User: The target is a YceD family protein from Thermithiobacillus.

Target sequence: MLKTDAKWLDLRQIGERQETLAGQVSTAAMHRLRTVLTQVPPVVEVDLRLRREQAVVVAGGEIRLDGGIQCQRCLGDMPLLLVAPVHSGITASETLIGRMDESLEPVLVEGDRLELSAWVEDEILLSLPIAPMCTAWTGGVCPVSGIEPAVPAT

Starting minibinder: DKELEKILKEIFNSEDVEEKTKLFIEVLLKRLKDSKGNNRYTIERVYSFLEQYGEYMKIEEERKQ

Here is the predicted structure of the unmutated complex.
Amino acid sequence: MLKTDAKWLDLRQIGERQETLAGQVSTAAMHRLRTVLTQVPPVVEVDLRLRREQAVVVAGGEIRLDGGIQCQRCLGDMPLLLVAPVHSGITASETLIGRMDESLEPVLVEGDRLELSAWVEDEILLSLPIAPMCTAWTGGVCPVSGIEPAVPAT
Amino acid sequence: DKELEKILKEIFNSEDVEEKTKLFIEVLLKRLKDSKGNNRYTIERVYSFLEQYGEYMKIEEERKQ
Repeated sequence: MLKTDAKWLDLRQIGERQETLAGQVSTAAMHRLRTVLTQVPPVVEVDLRLRREQAVVVAGGEIRLDGGIQCQRCLGDMPLLLVAPVHSGITASETLIGRMDESLEPVLVEGDRLELSAWVEDEILLSLPIAPMCTAWTGGVCPVSGIEPAVPAT
Repeated sequence: DKELEKILKEIFNSEDVEEKTKLFIEVLLKRLKDSKGNNRYTIERVYSFLEQYGEYMKIEEERKQ
């Protein structure tokens, strides 16, 4: 079992036998998330399986975040229940990037380790809705913010 | 591919682009560079972003009116 409180994921320690990275990862170092969310939870949940296929570490699973984000329609805070899927091929080899299985998103690293919190943060950022909107508003006053939005519900 | 990188960079450098959009583009550009612009999964993320960004811009335009 890989540790969710480690600063570095050491790729050399991941062999052909599947390893699990499951549990809570602290958001304390995730400064980019703090600039984009209205509520950043103290932890995010990860459930990832990692194994080496030759010189590529294949990571699959999901990251879950329960936080808050600004609604683009009413500009009020709304809950964000995010599930970020992970389908990564992690490697230091630029040559393997072009030969990697098409179901994997390449992640190129320098050396033999990956900063865990930064990688998790990247996956979350890539899964964020760009135009999040609360689904409860049907016209008139928004039930989430109590504001009459300038942009009508469609 | 190089056209997608160009489009993303143009959005990144535009006036009034929000910080969340800049951060998203930074991560996405890194993934495009890592994949040499050839990974279908990464390309689909770019198209999904462009569609969402178009909707965001539509909402912002309507709000200013």

All structures and binding effects discussed here are computed predictions rather than measurements.

What does R31N do in the binder's second helix?

Expert: The modelled interaction gets much weaker. Arg31 forms salt bridges with the target's Glu105 and Glu123 and lies against its Leu126. Asparagine manages only a hydrogen bond to Glu105, probably being too short and lacking the charge to serve this acidic patch. The starting design remains the baseline.

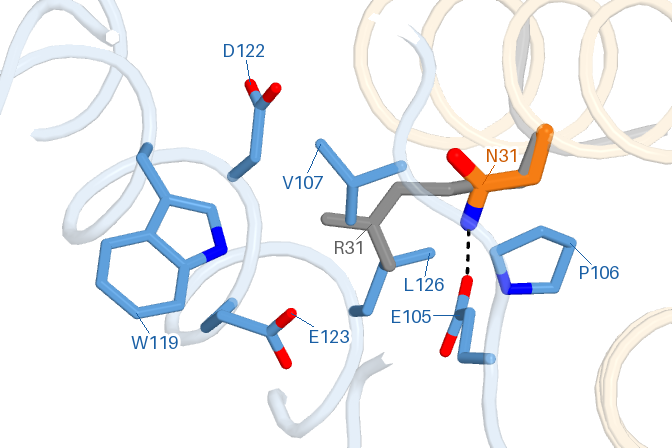
R31N, with the old side chain gray, the new one orange, and target residues including Glu105, Glu123 and Leu126 blue. Here and below, any dashes link polar atoms that lie close in one sampled model; only those that persist from model to model count as bonds in the text.

User: What about Q52M, in the third helix?

Expert: This candidate ranks lower. Gln52 rests against the target's Ile130 and hydrogen-bonds to its backbone. Methionine preserves the nonpolar contact but loses the bond, which suggests that the polar tip matters here.

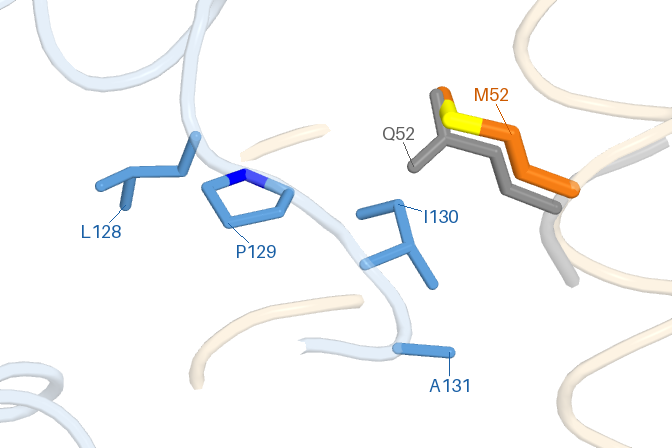
Q52M beside the target's Pro129, Ile130 and Ala131.

User: And R45E, in the same helix?

Expert: It is far less likely to bind, by the model. Arg45 pairs with the target's Glu105 and Glu123 and touches Leu126. With glutamate, the binder cannot be placed reliably, so there are no new contacts to read. Repulsion between the acids is a plausible cause.

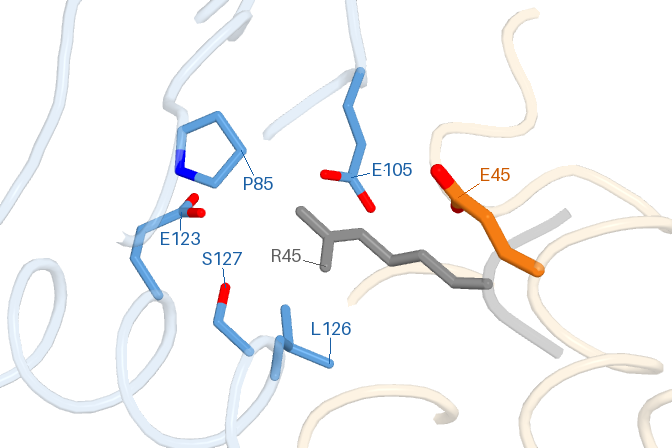
R45E laid onto the earlier design's pose, near the target's Glu105, Glu123 and Leu126.

User: How does Y41R fare, one turn earlier?

Expert: Predicted affinity is much higher, and this becomes the baseline. Tyr41 lies against the target's His87 and Glu105, whereas arginine only grazes those residues and Ser103. Meanwhile the binder's Phe24 trades the target's Leu125 and Leu126 for Val36 and Leu128, and the binder's Val27 picks up Leu125. Arginine's own contacts do not explain the gain; perhaps removing the ring lets the binder settle differently.

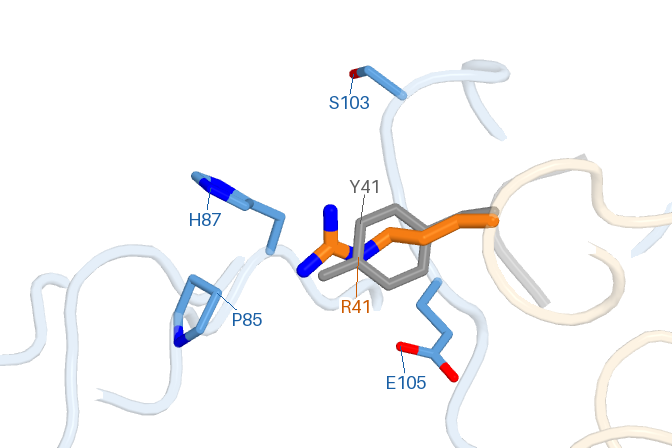
Y41R near the target's His87, Ser103 and Glu105.

User: What happens with D34E, late in the second helix?

Expert: The substitution is predicted to be very harmful. Asp34 touches the target's Leu108 and hydrogen-bonds to its backbone. Glutamate contacts Val107 and Leu108 but loses that bond. The charge is unchanged, so the extra carbon probably carries the carboxylate out of position.

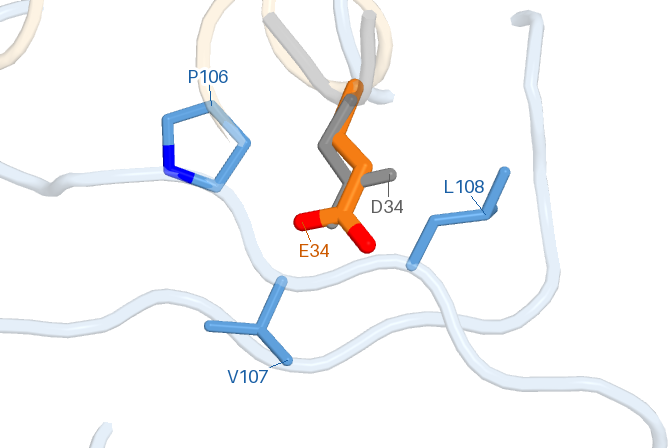
D34E beside the target's Pro106, Val107 and Leu108.

User: And K30R, a turn before that?

Expert: It ranks far lower. Lys30 only brushes the target's Asp122. Arginine makes a salt bridge there, but also brings its positive charge close to the target's Arg32. That repulsion may outweigh the new pairing.

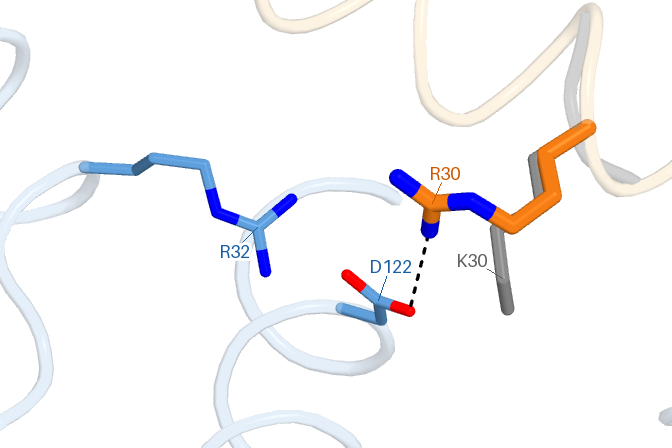
K30R with the target's Arg32 and Asp122.

User: Back in the third helix, what does R45Y do?

Expert: Modelled binding weakens sharply. In this baseline, Arg45 has its salt bridges to the target's Glu105 and Glu123, plus contact with Leu126 and a hydrogen bond to that residue's backbone. Tyrosine merely leans on Glu105, and farther along, the binder's Ile59 and Glu60 lose the target's Gln72. A neutral ring seems a poor replacement for a cation among these acids.

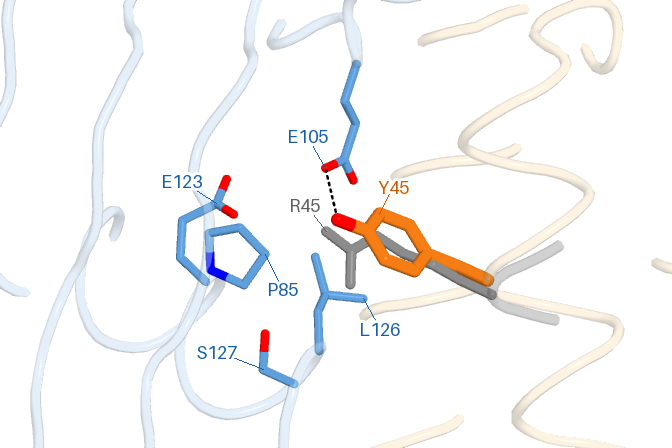
R45Y near the target's Glu105, Glu123 and Leu126.

User: What about S35P, at the end of the second helix?

Expert: The model makes this candidate much less likely to bind. Ser35 sits against the target's Pro106, while proline meets Ile97 instead, and the binder's neighboring Asp34 loses its bond to the target's Leu108 backbone. Proline's rigid ring and missing amide hydrogen may distort the helix end.

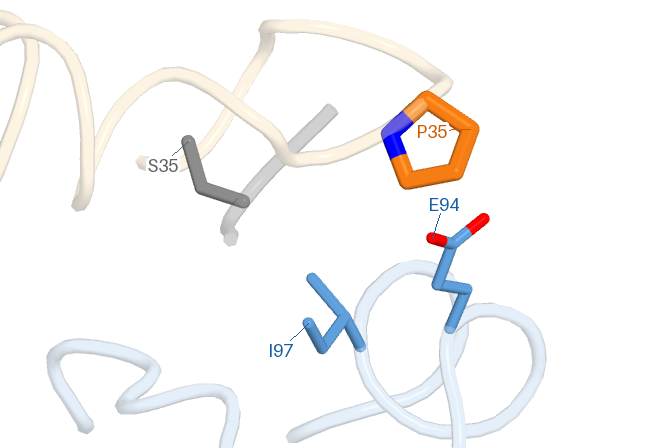
S35P with the old binder laid onto the new pose, near the target's Glu94 and Ile97.

User: And D34V next door?

Expert: Predicted affinity is lower. Valine makes nonpolar contacts with the target's Ile97, Pro106 and Leu108, but its side chain cannot hydrogen-bond to the Leu108 backbone as aspartate does. As with glutamate, touching more of the target apparently fails to repay that loss.

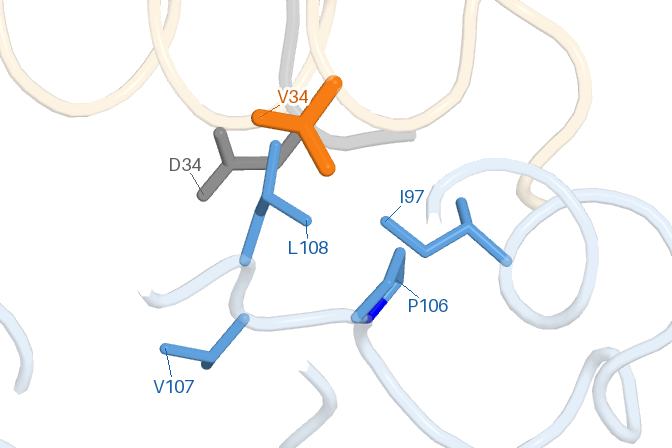
D34V beside the target's Ile97, Pro106 and Leu108.

User: How does R41I compare, early in the third helix?

Expert: It ranks about the same, so the baseline keeps Arg41. Isoleucine rests against the target's Leu104 and Glu105, where arginine makes only glancing contact with His87, Ser103 and Glu105. Since an uncharged side chain does as well, the earlier gain probably owes more to removing tyrosine than to adding charge.

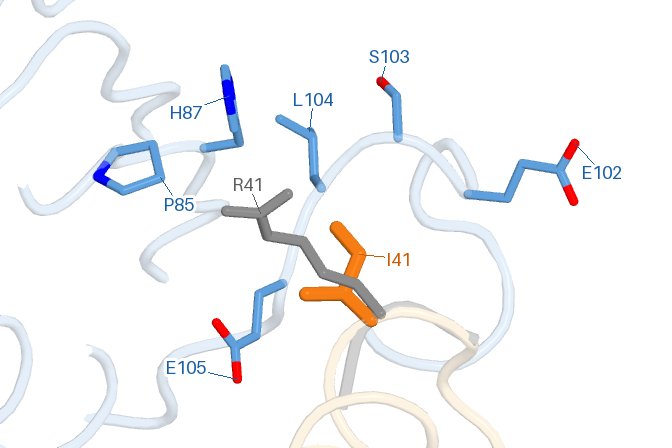
R41I near the target's His87, Ser103, Leu104 and Glu105.

User: What does L23Y do in the second helix?

Expert: It is predicted to be helpful, and joins Y41R in the baseline. Leucine and tyrosine both contact the target's Arg32 and Thr35. Elsewhere, the binder's Phe24 regains the target's Leu125, while the binder's Arg45 loses its salt bridge to Glu123. A broad ring with a hydroxyl may suit this partly polar surface better, though the contacts alone do not establish why.

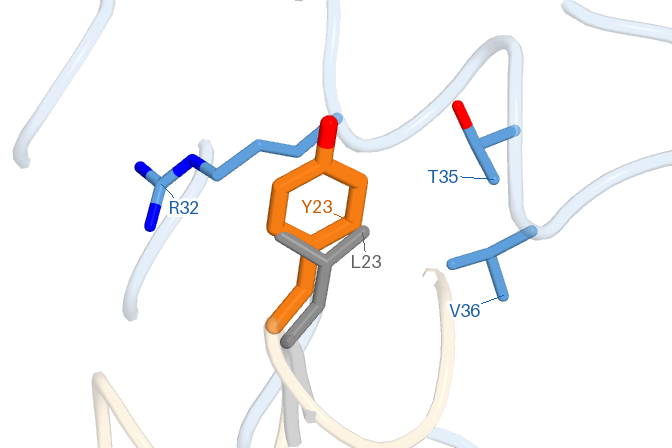
L23Y beside the target's Arg32, Thr35 and Val36.

User: And F24V, the adjacent position?

Expert: By the model it is harmless, with essentially no change, and Phe24 stays. Phenylalanine spans the target's Val36, Leu125, Leu128 and Ile130; valine reaches only Ile130. New polar contacts may compensate: the binder's Lys20 hydrogen-bonds to the target's Gln72 and Ile130 backbone, and the binder's Arg45 pairs with Glu123 again.

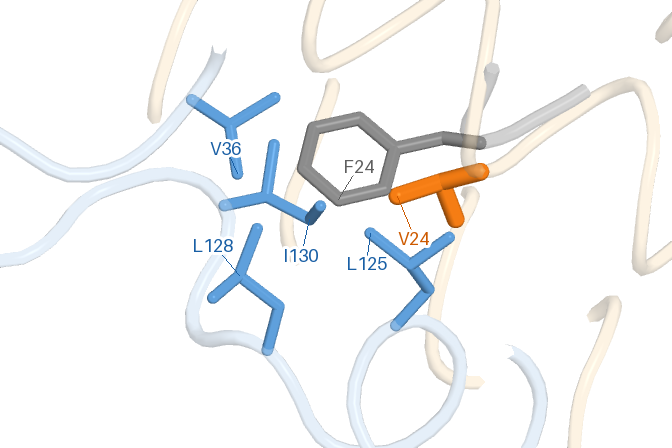
F24V among the target's Val36, Leu125, Leu128 and Ile130.

User: What about K20L, a turn earlier?

Expert: The modelled interaction is far weaker. Lys20 only skims the target's Thr35 and Val36. Leucine settles against Val36, Leu128 and Ile130, while the binder's Phe24 loses Val36 and Leu128 and its Val27 loses Leu125. Leucine may be disturbing the helix's fit, although lost Phe24 contacts alone cannot explain it, given F24V.

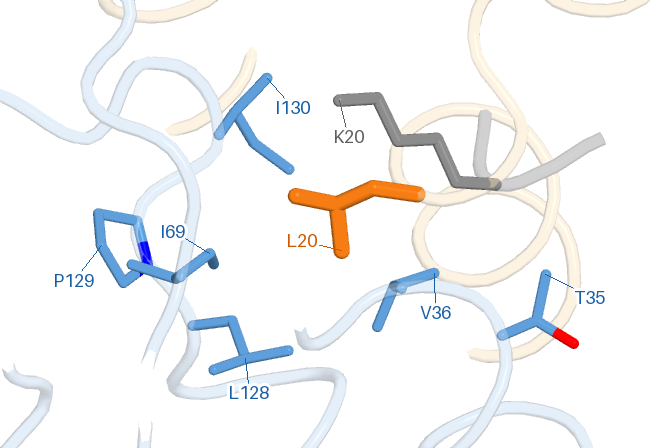
K20L near the target's Val36, Leu128 and Ile130.

User: What does D34E do now that the binder carries Tyr23?

Expert: Once again it ranks far lower. Glutamate touches the target's Val107 and Leu108 but gives up aspartate's backbone hydrogen bond. A new salt bridge from the binder's Lys30 to the target's Asp122 does not rescue it, reinforcing the inference that length matters at position 34.

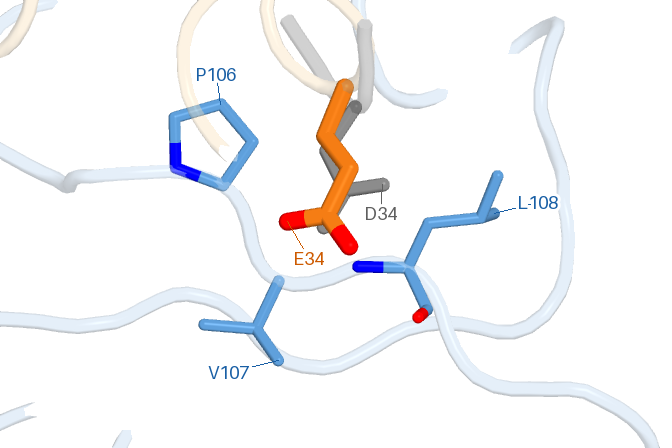
D34E alongside the target's Val107 and Leu108.

User: And R45K, in the third helix?

Expert: Predicted affinity is about level, and Arg45 is retained. Lysine keeps the salt bridge to the target's Glu105 while giving up arginine's contact and backbone hydrogen bond with Leu126. Set beside glutamate and tyrosine, this points to positive charge as the main requirement.

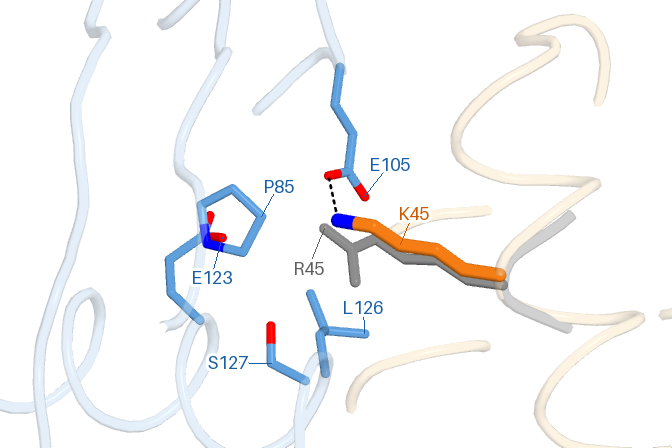
R45K near the target's Glu105, Glu123 and Leu126.

User: How does S35T fare, at the second helix's end?

Expert: The model finds it strongly harmful. Threonine keeps serine's contact with the target's Pro106 and adds Ile97, while the binder's Phe24 shifts from the target's Val36, Leu125 and Leu128 to Leu126. Proline also meets Ile97 and shifts Phe24, so extra bulk here may nudge the whole helix.

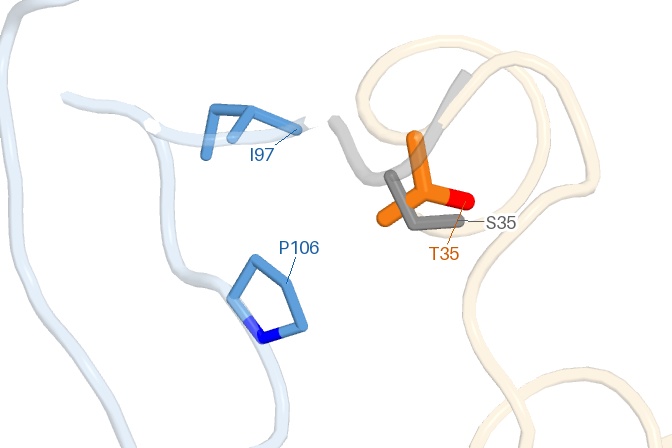
S35T beside the target's Ile97 and Pro106.

User: Which design is best overall?

Expert: The one carrying Y41R and L23Y, which ranks far above the start and has a confidently predicted interface.

Its sequence: DKELEKILKEIFNSEDVEEKTKYFIEVLLKRLKDSKGNNRRTIERVYSFLEQYGEYMKIEEERKQ

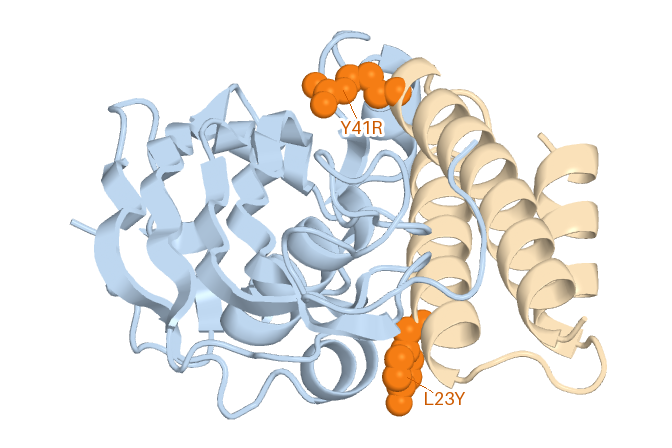
The final complex, with the target pale blue, the binder pale orange, and the substituted side chains Tyr23 and Arg41 as orange spheres.

User: What does this target want from a binder?

Expert: The predictions favor positive charge facing the target's acidic patch: arginine at binder position 31 for Glu105 and Glu123, and arginine or lysine at 45 for Glu105. They also favor side chains that hydrogen-bond to the target's backbone, with the binder's Asp34 reaching Leu108 and its Gln52 reaching Ile130.

The binder's Phe24, Val27, Leu28 and Phe49 cover the nonpolar surface around the target's Leu125, Leu126 and Ile130, although valine is tolerated at 24 and the other positions are untested. Contacts from the end of the third helix to the target's Gln72 are likewise untested. In the binder, tyrosine is preferred to leucine at 23, and arginine or isoleucine to tyrosine at 41.

The predictions argue against losing the positive charge at binder positions 31 or 45, replacing Asp34 with glutamate or valine, enlarging Ser35, putting methionine at 52 or leucine at 20, and placing arginine at 30, close to the target's Arg32. Added contacts seem a poor trade here when they cost a well-placed polar interaction or shift the second helix unfavorably.